# Nanobody Interface Edits Against Ribonuclease HII

The target was ribonuclease HII from Pseudomonadota.

Target sequence: MPQLPLFEMQTPGLIYAGVDEAGRGPLAGPVVAAAIVLYPDDPIVGVNDSKKLTERQRVKLFDEITRRAQSFAIAEATVHEIDTINILQASLLAMRRAVMAVYDQMKTQGQTLGRIHVDGNRCPDLNDPDAGFMECHALIGGDARDAAIASASILAKVTRDRLMLDMDKLYPQYEFAKHKGYPTARHRDLLIEFGACPEHRSSFAPVRAILSQSNQ

Starting nanobody, numbered sequentially along the chain: QLQLVESGGGLVQAGGSLRLSCTASGFTSAMGWFRQGPGKEREFVASIFWAFGITYYADSVKGRFTISRDNAKNTLYLQMNSLKSEDTAVYYCAAAHFLLTKSGPINFEDYYWGKGTRVTVSS

In silico complex, binder last:
């Protein structure tokens, strides 16, 4: 698979979507992916430094990105899907869902999306009888190197964090609002104390271990 | 597998009100209501992306229908006021894999569907 050699990605007139996901590492909750097409003449300042941003700054950029983007979509793969097809394939499935939604939106605007740039080293399967060919370029560290990927990273992260705040209301005993499902010491302690809930990823080793003990 | 169970359908006179409920068997992040009238294709009614508090309505129901959710009960509601005979349909709850899009409505090829609840509006 060819990779983009250097970050000078803004080819004038080229329409492409940036793609990224959030939530591969947590023990609970969905994986979230985003796809976004930016206008070439409307760069969004500060997206390339997203990991240095406060949560409040990321939320502000989220609002700016969604307002200024030509098209975007945010999609998920559920815990059930993660447990059924594994976390890598679930992440790629969420990416495919987001890309296809953007493809459809661009098509209603009279434009054909022919290219995507994906953060990481794997491209989702984009074969679809209702879509034309889309050239996929995986870019390691793409959220630091491509403004559309960086924008997608913010969309996915902010969305997943808010979903975990909502999940905290449904399962308050696990404190999902604090750790967002990540395997912190606190989350592991709560998992031992309360067992797993339906949103815990049973295919992940720490959760599987708890479930195996409860079946004994 | 996520399951969606609708309730609250029934017979109501024009001008009346009805509240539909949909309970999900697990966590969901975006949900909506669709309907299929006699001899018609299934059409979008309303959706909610509660992570952001964003709702979207079909033009035909704006101002008359309100979508809402109770997160603690994992239950979606559709409050239908000022009902018209044109609102007669089977109403379906849906959960979508598209949490938010620029253009609004959830793709009608949503992954999970309820079995539907019938609403009949008599004149």
């Amino acid at each position: 698979m060819p990779q983009l050699p250097l970050f000078e990605m803004q080819t004038p007139g080229l329409i492409y979507a940036g793609v990224d996901e959030a939530g591969r590492g947590p023990l609970a909750g969905p994986v979230v992916a985003a796809a976004i097409v930016l206008y070439p003449d409307d760069p969004i300042v500060g997206v390339n430094d997203s990991k240095k941003l406060t949560e409040r700054q990321r939320v502000k950029l989220f609002d700016e990105i969604t307002r200024r983007a030509q098209s975007f979509a945010i999609a998920e793969a559920t815990v059930h899907e993660i447990d059924t097809i594994n976390i890598l394939q679930a992440s790629l499935l969420a990416m495919r869902r987001a890309v296809m939604a953007v493809y459809d939106q661009m098509k209603t605007q009279g434009q054909t999306l022919g290219r995507i740039h994906v953060d990481g080293n794997r491209c989702p399967d984009l074969n679809d009888p209702d879509a034309g060919f889309m050239e996929c370029h995986a870019l390691i560290g793409g959220d630091a190197r491509d403004a559309a990927i960086a924008s997608a990273s913010i969309l996915a992260k902010v969305t997943r964090d808010r979903l975990m705040l909502d999940m905290d209301k449904l399962y308050p005993q696990y404190e999902f609002a604090k750790h967002k499902g990540y395997p912190t010491a606190r989350h592991r302690d709560l998992l031992i104390e309360f067992g797993a809930c339906p949103e815990h990823r049973s295919s992940f080793a720490p959760v599987r271990a708890i479930l195996s003990q409860s079946n004994q | 597998q996520l399951q969606l169970v609708e309730s609250g359908g029934g017979l109501v006179q024009a001008g009346g009100s009805l509240r539909l409920s949909c309970t999900a068997s697990g966590f969901t992040s975006a949900m909506g209501w669709f309907r299929q009238g006699p001899g018609k294709e299934r059409e979008f009614v309303a959706s909610i992306f509660w992570a952001f508090g964003i709702t979207y309505y079909a033009d035909s129901v704006k101002g008359r229908f309100t979508i809402s959710r109770d997160n603690a009960k994992n239950t979606l509601y559709l409050q239908m006021n000022s009902l018209k005979s044109e609102d007669t349909a089977v109403y379906y709850c849906a959960a979508a894999h598209f949490l938010l899009t620029k253009s609004g409505p959830i793709n009608f090829e949503d992954y999970y569907w309820g079995k539907g609840t019938r609403v009949t509006v008599s004149s």

All structures and binding outcomes reported here were computed, and none was measured.

## Contacts around target D166 and R162

Round 1 applied F27→W/W50→E, which outperformed the starting design in silico and became the baseline. Binder W27 kept the phenylalanine's contacts with target L163, M167 and E199, reached P30 and hydrogen-bonded to D166. Binder E50 only grazed that aspartate, against which W50 had rested. An indole offers both a broad nonpolar face and a hydrogen-bond donor, which may have suited this mixed patch, although neither edit was tested alone.

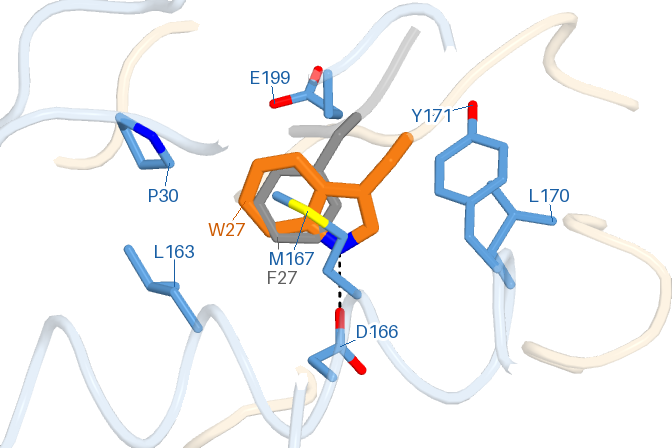
F27→W is shown with the old side chain in gray, the new one in orange and target residues, including P30, L163, D166 and M167, in blue. In every panel, a dashed line is a polar contact in that particular model; only those that persist from model to model count as bonds in the text.

In round 2, F52→L/H97→A outperformed the baseline and was carried forward. Binder L52 stayed against target F62 and R162 but left T159. Binder A97 touched target E76, whereas the histidine had contacted target T78 and R97. Binder F98 gained target L163, and a hydrogen bond to target D166 now came from the binder's A51 backbone instead of W27. Smaller side chains may have let the loops settle more closely.

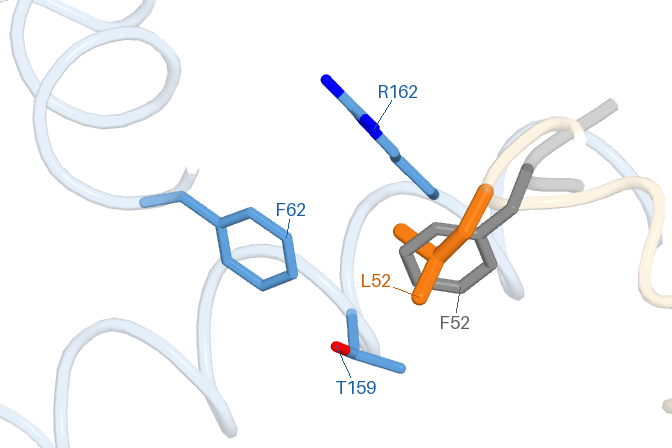
F52→L is shown beside target F62, T159 and R162.

## The target strand around I74 and its flanking helices

With A51→V/F98→H, the round 3 variant underperformed by a wide margin in silico. Binder F98 had spanned target I74, A75, E76, T159 and L163, while H98 touched only E76. Binder V51 remained near target D166 but lost its backbone hydrogen bond there. The smaller, more polar histidine probably filled the space between strand and helix poorly, though the valine may also have contributed.

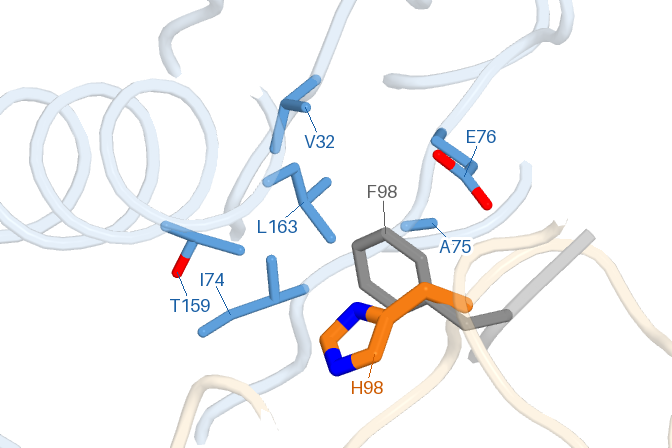
F98→H is shown among target I74, A75, E76, T159 and L163.

Round 4 combined A97→G/D110→R and underperformed the baseline. Without alanine's methyl group, binder position 97 only brushed target E76, and neither residue at binder position 110 held a stable contact. Weaker packing, a more flexible loop or the charge reversal could each have been responsible.

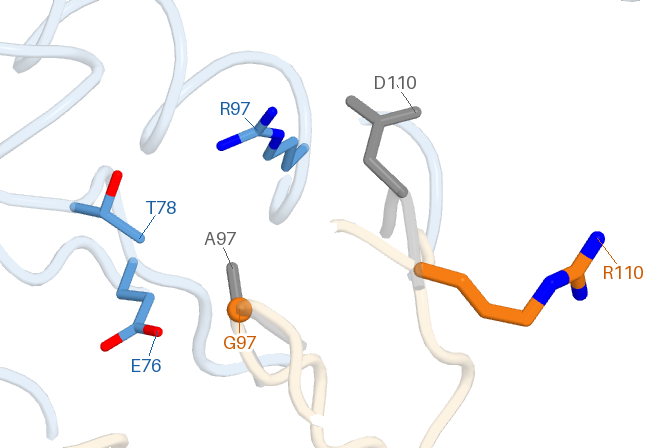
A97→G/D110→R is shown with target E76, T78 and R97.

The F98→H/L100→G edits of round 5 underperformed severely. The variant could not be placed reliably on the target, so its contacts were unknown. In the baseline, binder F98 had bridged strand and helix, and binder L100 had paired its backbone with target I74. Losing the phenyl ring while adding a flexible glycine may have destabilized that arrangement.

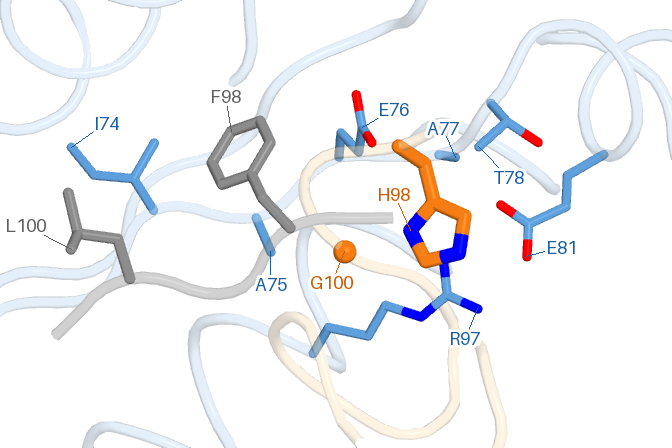
F98→H/L100→G is laid onto the earlier design's pose, near target I74, A75, E76 and R97.

Round 6 introduced L52→H/T101→V, which greatly underperformed in silico. Binder H52 kept leucine's contact with target F62 and formed hydrogen bonds to T159 and R162, while binder position 101 shifted from target Q105 to A73. Elsewhere, binder W27 lost target L163 and binder F98 lost target I74. The added polar bonds apparently did not offset the lost nonpolar contact, and the round 2 design remained the baseline.

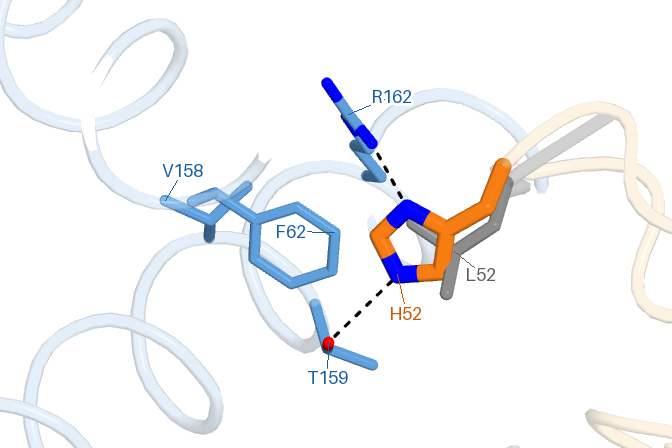
L52→H is shown beside target F62, V158, T159 and R162.

In round 7, F49→L/L99→I outperformed the baseline and replaced it. Binder I99 kept target A75 and exchanged target A101 for R97. Binder L49 only skimmed target L163, whereas F49 had lain against both T159 and L163. Binder F98 lost target A75 and T159 but gained backbone pairing with E76, and the hydrogen bond to target D166 returned from binder A51 to W27. Beta-branched isoleucine favors an extended backbone and may have helped the pairing, though its effect was not isolated.

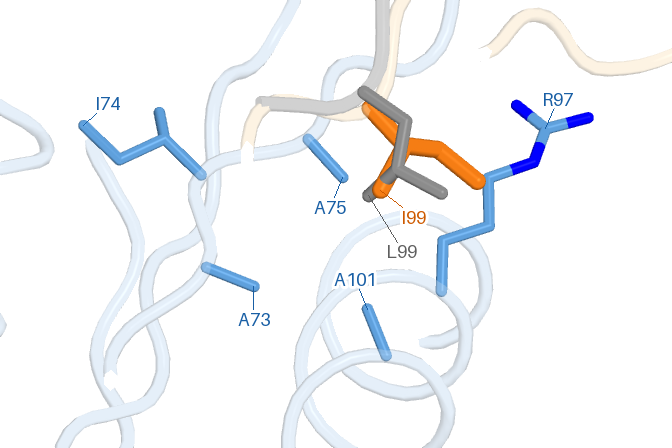
L99→I is shown with target A73, I74, A75, R97 and A101.

## The target's P30 patch and the surface near E76

Round 8 tested W27→F/A97→G, and the pair underperformed in silico. Binder F27 lost target P30 and L163, and its ring could not donate a hydrogen bond to D166. Binder G97 again had little contact with target E76. Both edits removed side-chain surface from the interface, a plausible cause of the decline.

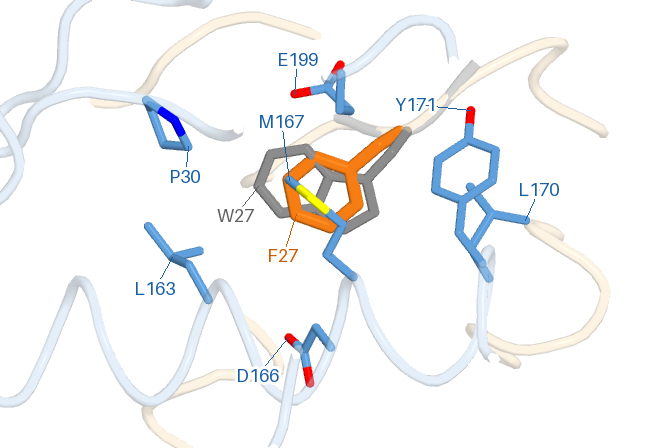
W27→F is shown among target P30, L163, D166, M167, L170 and E199.

A96→L/A97→K, in round 9, performed about level with the baseline and was not retained. Binder position 96 stayed at the fringe of target E76. Binder K97 gave up alanine's contact with E76, reached target T78 and formed a salt bridge with E81, but also approached the positively charged target R97. That repulsion, with the loss of backbone pairing at binder F98, may have cancelled the attraction.

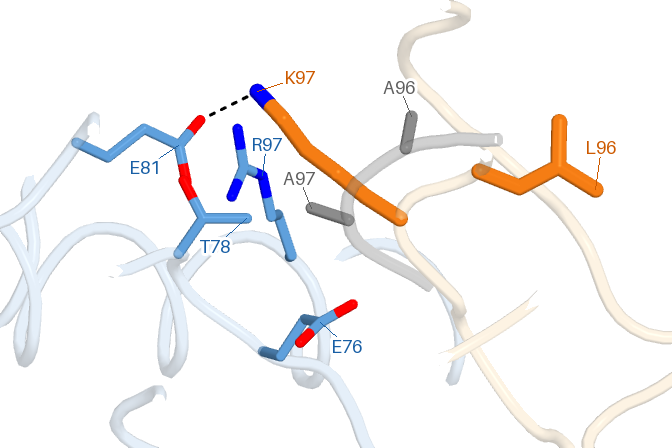
A96→L/A97→K is shown with target E76, T78, E81 and R97.

The round 10 variant, S29→H/Y112→H, underperformed heavily. Binder H29 lost serine's hydrogen bond to target E76 and lay against P30 and L163. Binder W27 lost those same contacts and its hydrogen bond to target D166, suggesting that the larger neighbor had crowded it out. Binder Y112 had only grazed target H80, and H112 made no lasting contact.

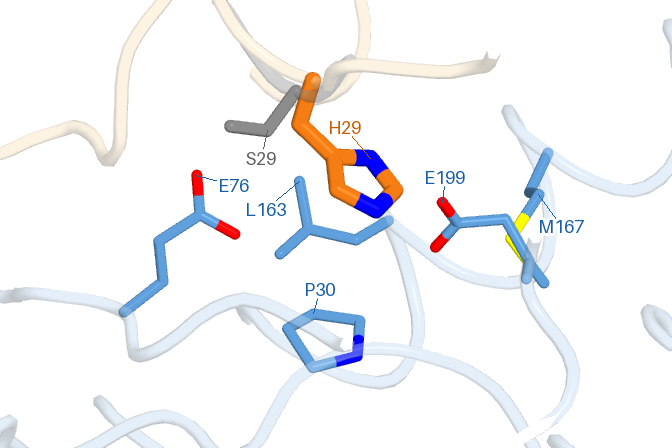
S29→H is shown beside target P30, E76, L163, M167 and E199.

## The target surface around F62, F72 and Q105

Round 11 paired L52→D/L100→Q and underperformed sharply in silico. Binder L52 had rested on target T159 and R162, but D52 held no contact despite the nearby arginine. Binder Q100 preserved the backbone bond to target I74 and added contact with F72, while binder W27 lost target P30 and its bond to D166. The cost of stripping water from a carboxylate may have kept the new aspartate off the surface.

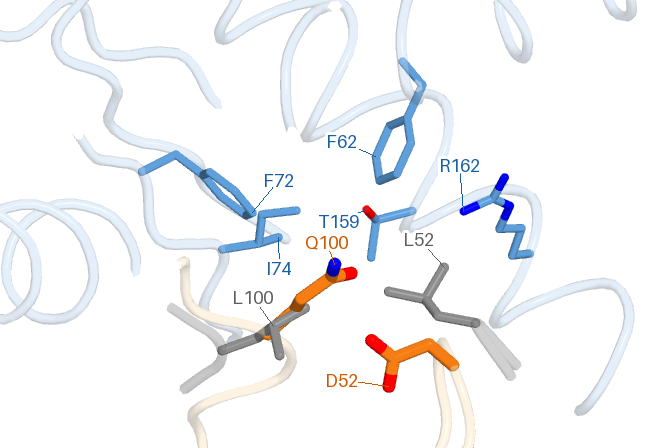
L52→D/L100→Q is shown with target F62, F72, I74, T159 and R162.

In round 12, F98→Y/L100→W underperformed the baseline. Binder W100 kept its backbone bond and spread across target F62, T66, F72 and I74. Binder Y98, however, lost phenylalanine's close packing and its backbone bonds to target E76. Either the added hydroxyl or the bulky tryptophan may have displaced it, and the broader contact nearby did not appear to compensate.

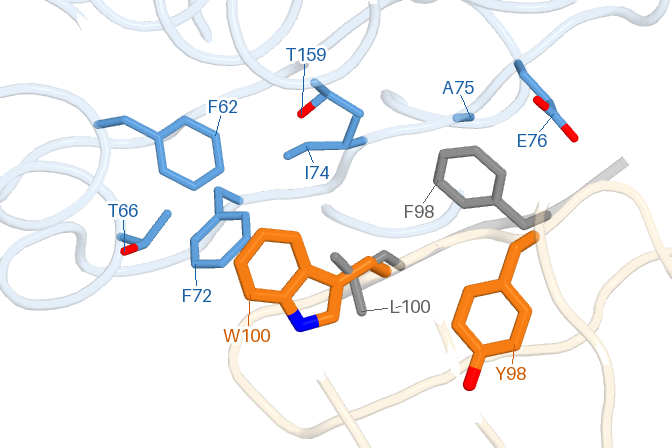
F98→Y/L100→W is shown with target F62, T66, F72, I74 and E76.

Round 13 made the edits S103→D/P105→K, which roughly matched the baseline in silico and were not adopted. Binder position 103 only brushed target Q105 before and after, and binder position 105 had no persistent contact in either form. Their peripheral location probably explained the tolerance for charge.

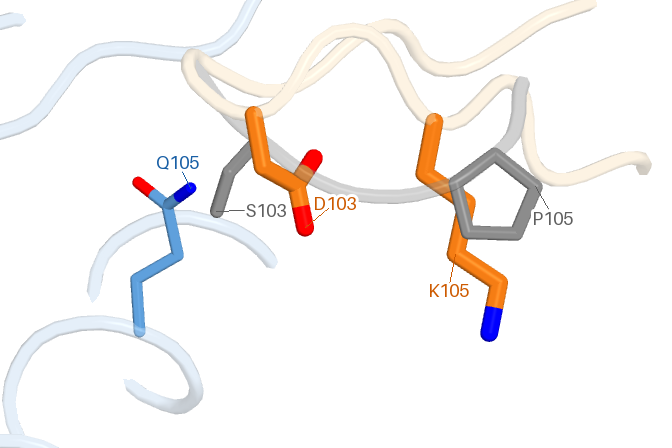
S103→D/P105→K is shown near target Q105.

## The target helix from T159 to L170

Restoring two starting residues in round 14, W27→F/L52→F, gave a variant that underperformed by a large margin. Binder F27 lost target P30, L163 and L170 and the hydrogen bond to D166. Binder F52 added target F62 to leucine's contacts. The decline exceeded that of round 8, which shared W27→F, hinting that the ring at binder position 52 carried a cost that its contacts did not explain.

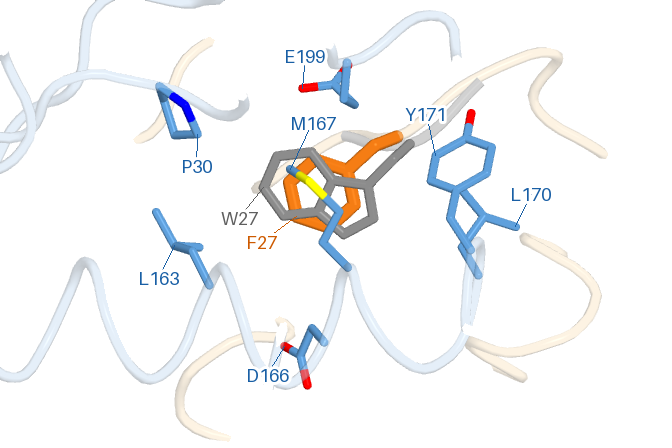
W27→F is shown with target P30, L163, D166, M167 and L170.

Round 15 applied E50→V/L52→Y, which strongly underperformed in silico. Binder V50 settled against target D166, which the glutamate had hardly reached. Binder Y52 kept leucine's contacts and added target F62 and a hydrogen bond to T159. Farther away, binder F98 lost backbone pairing with target E76, and binder T101 left target Q105. The local gains may have come at the expense of that loop's seating.

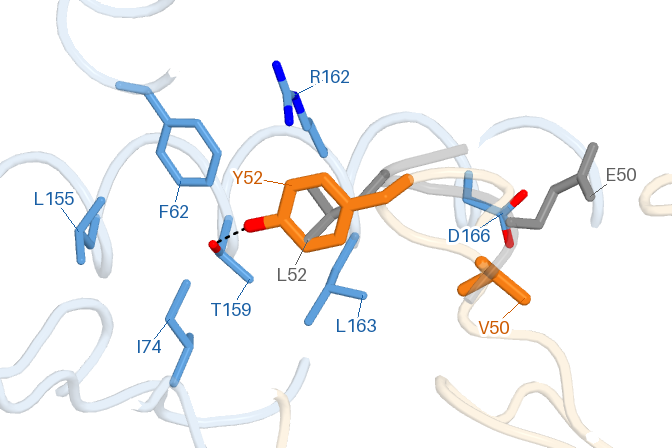
E50→V/L52→Y is shown with target F62, T159, R162, L163 and D166.

## The whole interface

The round 7 design was the best overall and far outperformed the starting nanobody in silico, with a confidently predicted interface. It carried F27→W/F49→L/W50→E/F52→L/H97→A/L99→I.

Final sequence: QLQLVESGGGLVQAGGSLRLSCTASGWTSAMGWFRQGPGKEREFVASILEALGITYYADSVKGRFTISRDNAKNTLYLQMNSLKSEDTAVYYCAAAAFILTKSGPINFEDYYWGKGTRVTVSS

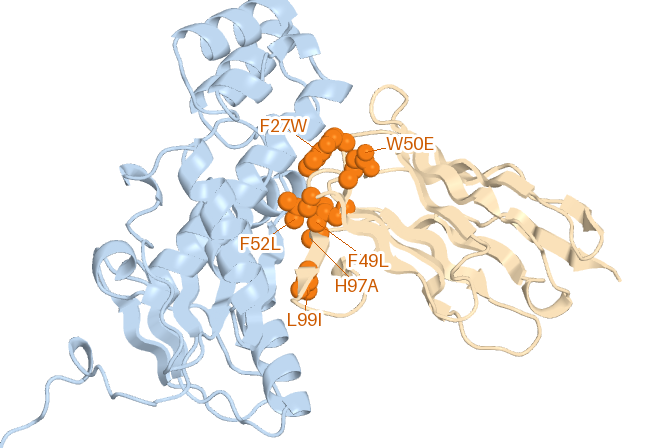
The final complex is shown with the target in pale blue, the binder in pale orange and the side chains that differ from the start as orange spheres.

The predictions favored a binder that engaged both the target's strand and its neighboring helix. Binder F98, L100 and K102 paired their backbones with target E76, I74 and F72, respectively. Binder W27 covered the target patch around P30, L163 and M167 while bonding to D166, and binder D110 formed a salt bridge with target R97.

Because edits always came in pairs, the preferences at single positions remained inferences. On the binder, the predictions favored tryptophan at 27, a small hydrogen-bonding serine at 29, leucine at 52, alanine at 97, phenylalanine at 98 and aliphatic residues at 99 and 100. They disfavored variants with aromatic or charged residues at 52, histidine at 29, histidine or tyrosine at 98, or glycine at 97 or 100. Extra contacts brought no predicted gain when they came with the displacement of binder W27 or the loss of strand pairing.